# Reviewing nanobody designs against a bacterial lysozyme inhibitor domain

The starting design is a nanobody modelled against a bacterial C-type lysozyme inhibitor domain-containing protein.

Target sequence: MSISMLTGMVIFASGTVAAKEAYDGKSNFICATQGVMACVDGAICSKGQARDFDMPDFMMVDFKGKVIRAFYDGDKEATSPIKYMESSGSQLILQGVENNHGWSLAVHRESGRMNVGVSGSEVSFSLFGACQVL

Starting nanobody: QVQLVESGGGLVQAGGSLRLSCAASGSISSFNLMGWYRQAPGKQREVVATSWRRASPYYADSVKGRFTISRDNDKNTVDLQMNNLKPEDTADYYCRAIRFRYLGTIEEYWGQGTQVTVSS

Predicted starting complex, target first:
Amino acid sequence: MSISMLTGMVIFASGTVAAKEAYDGKSNFICATQGVMACVDGAICSKGQARDFDMPDFMMVDFKGKVIRAFYDGDKEATSPIKYMESSGSQLILQGVENNHGWSLAVHRESGRMNVGVSGSEVSFSLFGACQVL
Amino acid sequence: QVQLVESGGGLVQAGGSLRLSCAASGSISSFNLMGWYRQAPGKQREVVATSWRRASPYYADSVKGRFTISRDNDKNTVDLQMNNLKPEDTADYYCRAIRFRYLGTIEEYWGQGTQVTVSS
Repeated sequence: MSISMLTGMVIFASGTVAAKEAYDGKSNFICATQGVMACVDGAICSKGQARDFDMPDFMMVDFKGKVIRAFYDGDKEATSPIKYMESSGSQLILQGVENNHGWSLAVHRESGRMNVGVSGSEVSFSLFGACQVL
Repeated sequence: QVQLVESGGGLVQAGGSLRLSCAASGSISSFNLMGWYRQAPGKQREVVATSWRRASPYYADSVKGRFTISRDNDKNTVDLQMNNLKPEDTADYYCRAIRFRYLGTIEEYWGQGTQVTVSS
């Protein structure tokens, strides 16, 4: 009884070890796109799903490879190098450039909620969704 | 490479109607945005109407309620039905198509234009 209770309390003490803060800039993670806003010519905007705008359904952050790997409808994939990372504060922020467009991914460290901004001179996108640590 | 060819322009009296058609040399189902733009003499090109692949169309305030844009994926056309035409609608009308590529890059195509003249 007492040894089992102490073992149970050790299990609870192990359970009281705070979960490692996710999105630490080291552990790979994957994000799912749940919605997209696309704007053209500064004012012509529409909302929809990732596939409506040929945006990725999923984005995997590969820290060892220093890339974001994007997965599109129809089993298509693409990668983009991570040019910048800000890992302090309440959000992990990753940024890069692909085909003359800037992208910025922000992930809230506790919730895993995310937004991606994609910027070009004639088009912009906002992707909204959530991430999960791998 | 996609080519866009406009047709249906011409001379019409105020209050009349015209239907512009933009025929694509290939499938339009992959274009995220197709639209009609116009340029009057001495003015900048402006958006008239756009058709998103899977979203509601956009109309400039000056044409809302009078113009209707439509896609036909089977015929590979985008049409602009123009009703209750006004002299202010006189312009060159251009078809535009936009395809998004991976990570937000853009392919853009323009037609050569068709002239619409609305006489009072």

Numbering runs sequentially along each chain rather than following an antibody scheme. The nanobody's W52, in CDR2, lies across the target's A38, V40, I44, S46 and F53, with binder R53 and R54 forming salt bridges to target D54 and D52. CDR3 reaches from target V40 and V123 across to Y72 and H101, and binder Y37 and R96 engage target D41.

All structures and binding outcomes here are computer predictions, not measurements. Each design is made from the running best and compared with it.

## Design 1: G104→F

G104→F in CDR3 is expected to help, and the design becomes the running best. Glycine offers a backbone hydrogen bond to target H101. Phenylalanine gives that up but packs against target M55, W103 and V118, while binder L103 gains a backbone hydrogen bond to target N99. The ring probably covers a hydrophobic patch that glycine leaves empty.

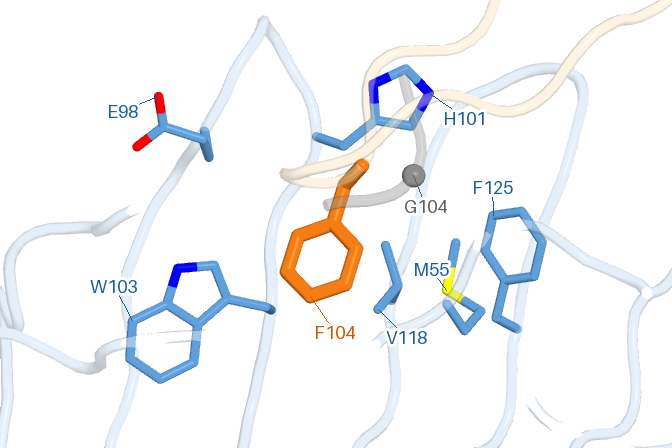
G104→F beside target M55, W103 and V118, with the old side chain gray, the new one orange and target residues blue. Here and below, any dashes link polar atoms that lie close in one sampled model; the text counts only contacts that most of the models share.

## Design 2: L103→F

With L103→F in CDR3, predicted affinity holds level, so leucine stays. Leucine rests on target A78, T79 and E98. Phenylalanine keeps E98 and reaches I68, A70, S80 and W103, retaining the backbone hydrogen bond to target Y72 but not the one to N99. The larger side chain seems to exchange contacts without net benefit.

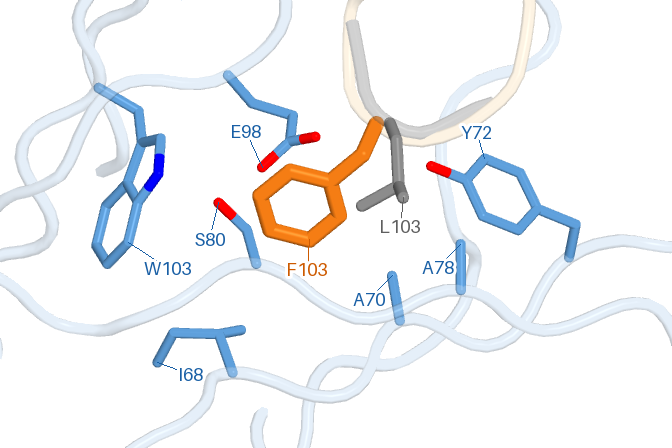
L103→F among target I68, A70, S80, E98 and W103.

## Design 3: I106→Q

I106→Q in CDR3 is a predicted loss and is dropped. Isoleucine packs against target H101, V123 and F125, whereas glutamine only grazes H101, E122 and V123. Binder F100 and W52 also lose some packing. A polar amide is probably a poor cover for this largely nonpolar surface.

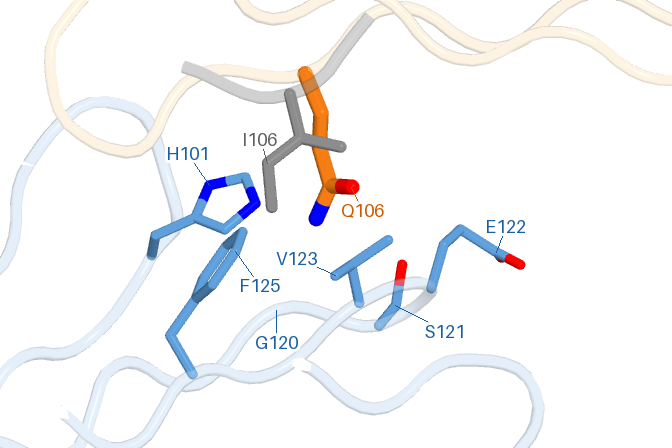
I106→Q near target H101, E122, V123 and F125.

## Design 4: R101→G

R101→G in CDR3 makes no clear difference to predicted binding and is not kept. Arginine merely brushes target D54, and glycine has just as little to do with target Y72. Binder N32 and R53 gain contacts while residues 103 to 105 lose some. The arginine side chain appears to contribute little.

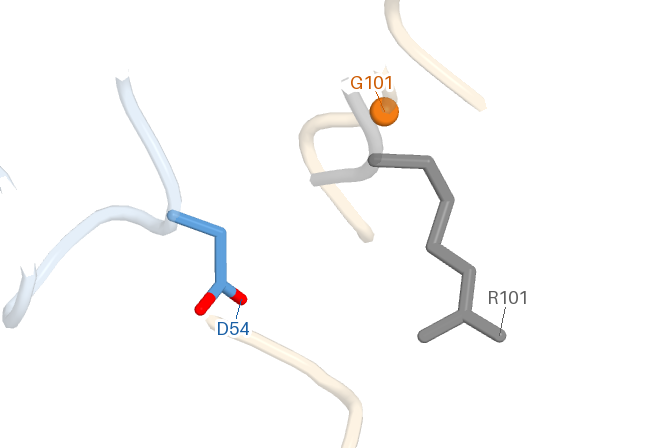
R101→G beside target D54.

## Design 5: R54→K, Y102→L and I106→R

Predicted affinity falls when R54→K in CDR2 joins Y102→L and I106→R in CDR3, and none is carried forward. Lysine still touches target D52 but loses the salt bridge. Leucine keeps target Y72 and exchanges A78 for K76. Arginine leaves target H101, V123 and F125 for a salt bridge with E122. That lost packing echoes design 3 and is a plausible cause, but the replacements cannot be separated.

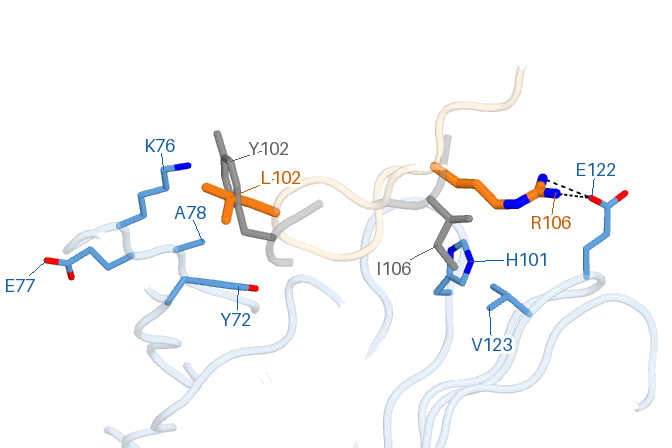
Y102→L and I106→R with target Y72, K76, H101, E122 and V123.

## Design 6: Y102→R

Y102→R in CDR3 is neutral for predicted affinity, and the running best stands. Tyrosine lies against target Y72 and A78, while arginine only skims these and E77. Binder L103 also loses its backbone hydrogen bond to target N99. The tyrosine's packing seems dispensable in this pose.

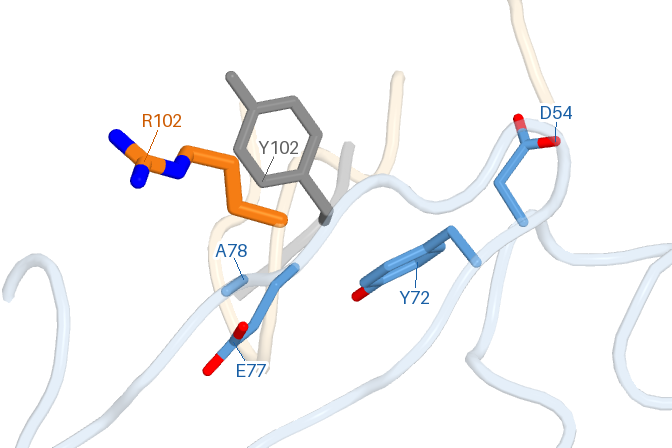
Y102→R near target Y72, E77 and A78.

## Design 7: F100→E

F100→E in CDR3 is expected to hurt, so phenylalanine remains. Its ring sits among target A38, F53, V123 and F125. Glutamate abandons these to touch target M55 and hydrogen bond to Y72, and the polar contacts of binder N32 and R53 rearrange. The new hydrogen bond probably cannot repay the cost of vacating a hydrophobic site.

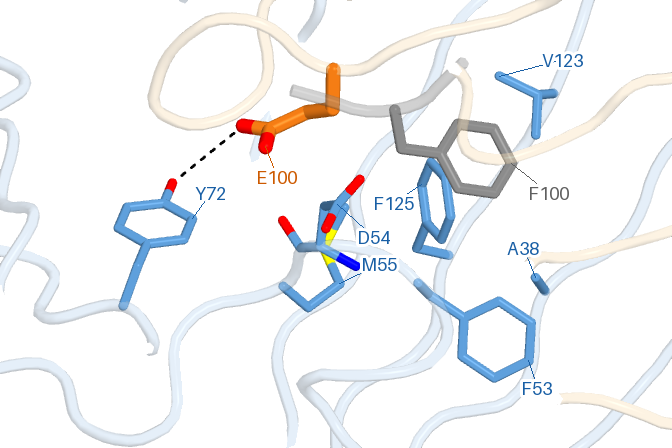
F100→E with target A38, F53, M55, Y72, V123 and F125.

## Design 8: L33→V, R96→D and I98→L

Together, L33→V in CDR1 and R96→D and I98→L in CDR3 leave predicted affinity about the same, and the set is not adopted. Valine keeps leucine's contact with target V40. Residue 98 moves from grazing V40 to packing on target E122. Aspartate loses arginine's salt bridges to target D41 and E122 and finds no stable partner. Either those bridges matter little or other changes offset them, such as the one binder R53 gains with target D54.

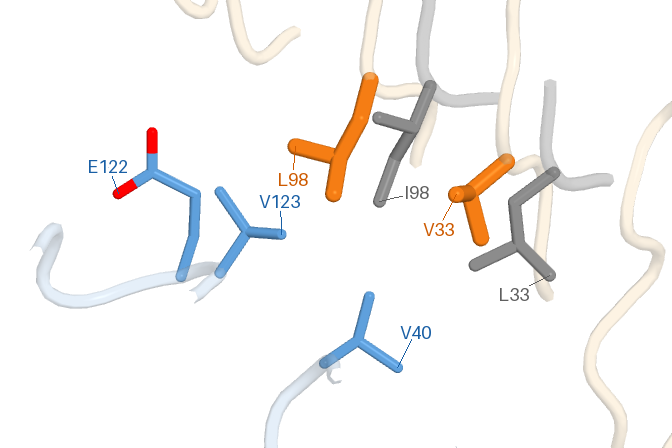
I98→L and L33→V near target V40, E122 and V123.

## Design 9: N32→Q

N32→Q in CDR1 brings a predicted gain and gives a new running best. Asparagine hydrogen bonds to the backbone of target D52, whereas glutamine packs against target F53 and hydrogen bonds to D54. Binder R53 gains a salt bridge to target D54, and CDR3 packing shifts. The longer reach may suit this pose, though the benefit could also lie in the surrounding adjustments.

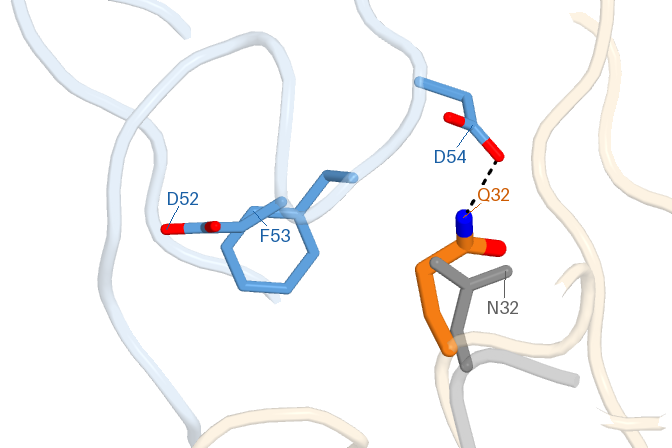
N32→Q beside target D52, F53 and D54.

## Design 10: R54→I

Predicted affinity rises with R54→I in CDR2, which joins the running best. Arginine's salt bridge to target D52 disappears, but isoleucine packs on D52 and F53, and its backbone hydrogen bonds to target S46. Binder W52 gains a hydrogen bond to the backbone of target I44 while losing contact with F53. A compact nonpolar residue may seat the loop better, outweighing the charge pair.

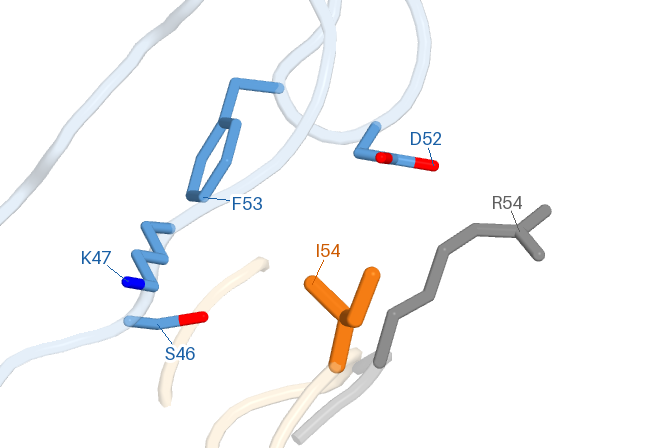
R54→I among target S46, K47, D52 and F53.

## Design 11: T105→E

T105→E in CDR3 lowers predicted affinity, and threonine is retained. Both residues rest on target N99, so the direct contacts do not explain the result. Repulsion from nearby target E98 is one possibility. Elsewhere, amid some gains, binder W52 loses its hydrogen bond to target I44 and binder F100 slips off target F125.

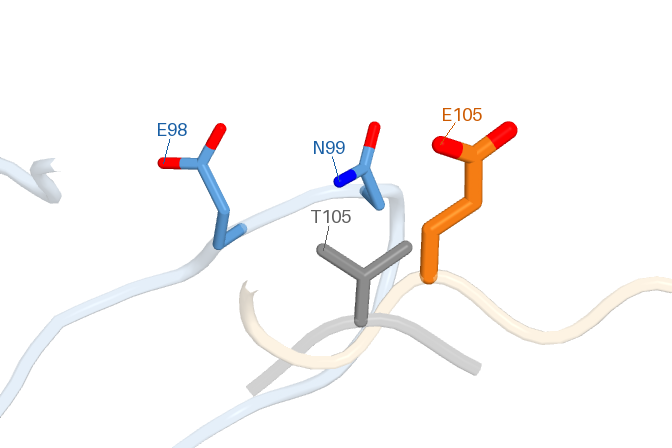
T105→E beside target E98 and N99.

## Design 12: S30→L, L33→F and L103→V

Combining S30→L and L33→F in CDR1 with L103→V in CDR3 is expected to help, and all are carried forward. Serine grazes target D54, while leucine at 30 has no lasting contact. Residue 33 stays on target V40. At 103, leucine's broad contact with target M59, I68, A70 and A78 to S80 shrinks to A78 alone. Binder T50, W52 and I98 gain packing on target I44, F53 and V40, respectively. The nanobody may settle better overall, but no single replacement can take the credit.

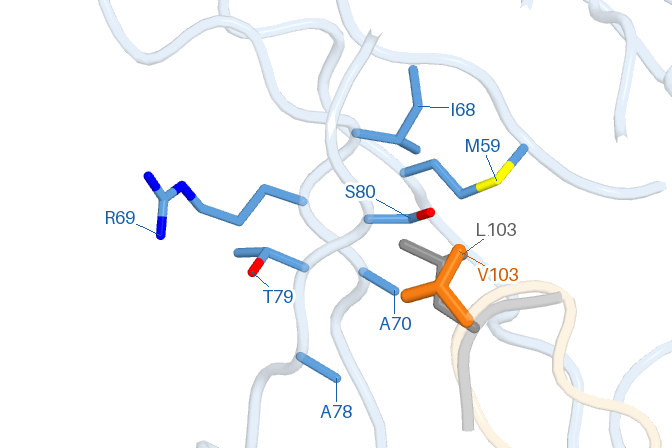
L103→V with target M59, I68, A70, A78, T79 and S80.

## Design 13: V103→A

V103→A in CDR3 gives a predicted loss, so valine stays. Alanine gains a backbone hydrogen bond to target Y72 but gives up valine's packing on A78. Binder Y102 also loses its packing and backbone hydrogen bond with target D54. This position may need more bulk than a methyl group to support the loop.

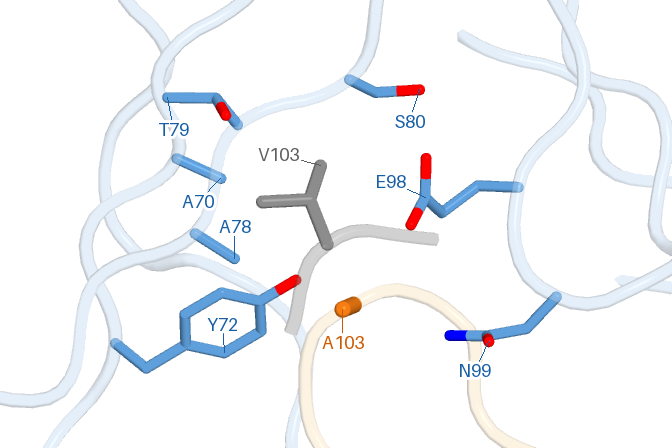
V103→A near target A70, Y72 and A78.

## Design 14: Y102→V

Predicted binding is little changed by Y102→V in CDR3, and tyrosine is kept. By now tyrosine lies along target D54, M55, P56 and Y72, with a backbone hydrogen bond to D54. Valine packs on target M55 and M59, and its backbone bonds to Y72 instead. As in design 6, the ring appears replaceable.

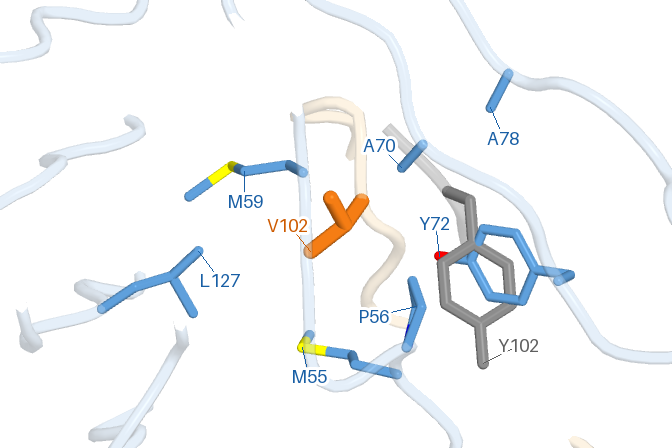
Y102→V among target M55, P56, M59 and Y72.

## Design 15: E108→D

E108→D in CDR3 yields neither a predicted gain nor a loss and is set aside. The shorter side chain loses contact with target V123 and remains near the negatively charged E122. Since both acids carry the same charge, any repulsion probably persists.

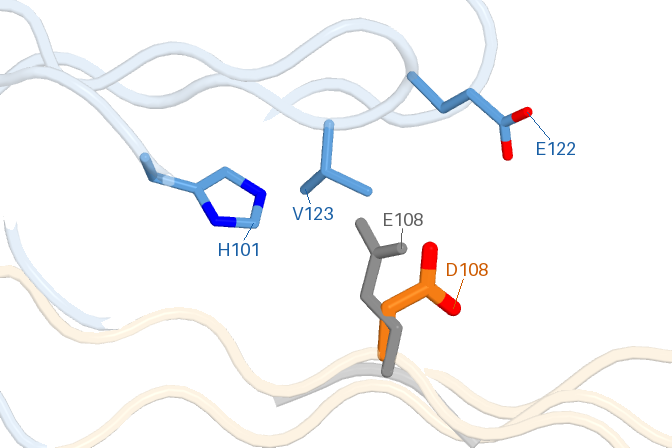
E108→D near target E122 and V123.

## Design 16: S56→D

S56→D in CDR2 leaves predicted affinity where it is, and the running best is unchanged. Neither residue holds a contact with the target, although neighboring binder A55 comes to rest on target S46. The added charge is probably too remote to matter.

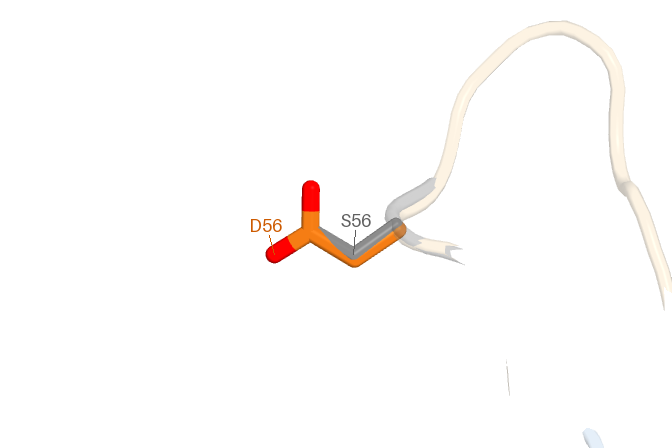
S56→D, with no target residue close enough to be drawn.

## Design 17: Q32→N

Reverting with Q32→N in CDR1 has no clear effect on predicted affinity, so glutamine stays. Asparagine trades packing on target F53 for a hydrogen bond to the backbone of D52. Unlike the asparagine replaced in design 9, it also bonds to target D54, and binder R53 regains its salt bridge there. Glutamine's earlier advantage seems to depend on its surroundings.

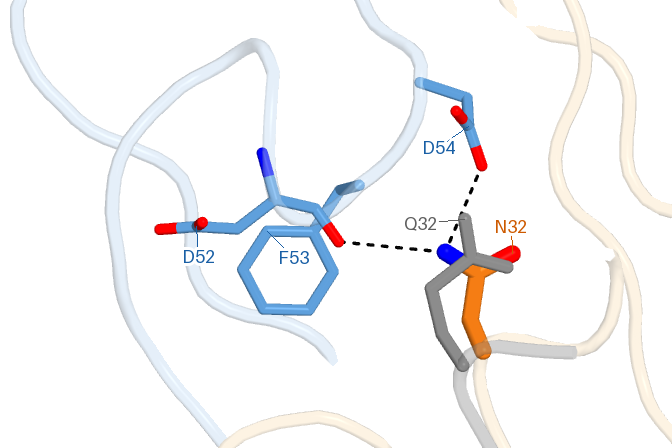
Q32→N with target D52, F53 and D54.

## What the predictions favor

The overall best is design 12, which carries S30→L, N32→Q, L33→F, R54→I, L103→V and G104→F. Its predicted binding is far better than the starting design's, and its interface is modelled with confidence.

Final nanobody: QVQLVESGGGLVQAGGSLRLSCAASGSISLFQFMGWYRQAPGKQREVVATSWRIASPYYADSVKGRFTISRDNDKNTVDLQMNNLKPEDTADYYCRAIRFRYVFTIEEYWGQGTQVTVSS

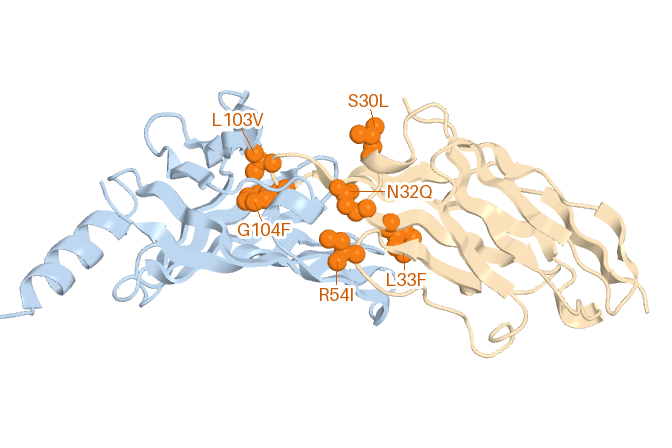
The final complex, with the target pale blue, the binder pale orange and side chains that differ from the start as orange spheres.

The predictions favor a hydrophobic CDR3. Binder F100 covers target A38, F53, V123 and F125. F104 ends up against target M59, I68, W103, V116, V118 and F125, and I106 lies beside it on target H101, V118, V123 and F125. Binder position 103 accepts a medium or large nonpolar residue, with valine in the best design.

In CDR2, isoleucine at 54 is preferred to arginine despite the nearby acidic residues. In CDR1, an amide at 32 hydrogen bonds to target D54, with glutamine at least as good as asparagine. Binder W52 spans target A38 to V40 and I44 to S46, and Y37 and R96 meet target D41, but none of these is tested alone. Binder positions 56, 101 and 102 tolerate the single replacements tried, and 108 takes either acid.

The predictions argue against glutamate at binder 100 or 105, glutamine and possibly arginine at 106, alanine at 103 and glycine at 104. Above all, they disfavor trading hydrophobic packing at 100 or 106 for a polar contact.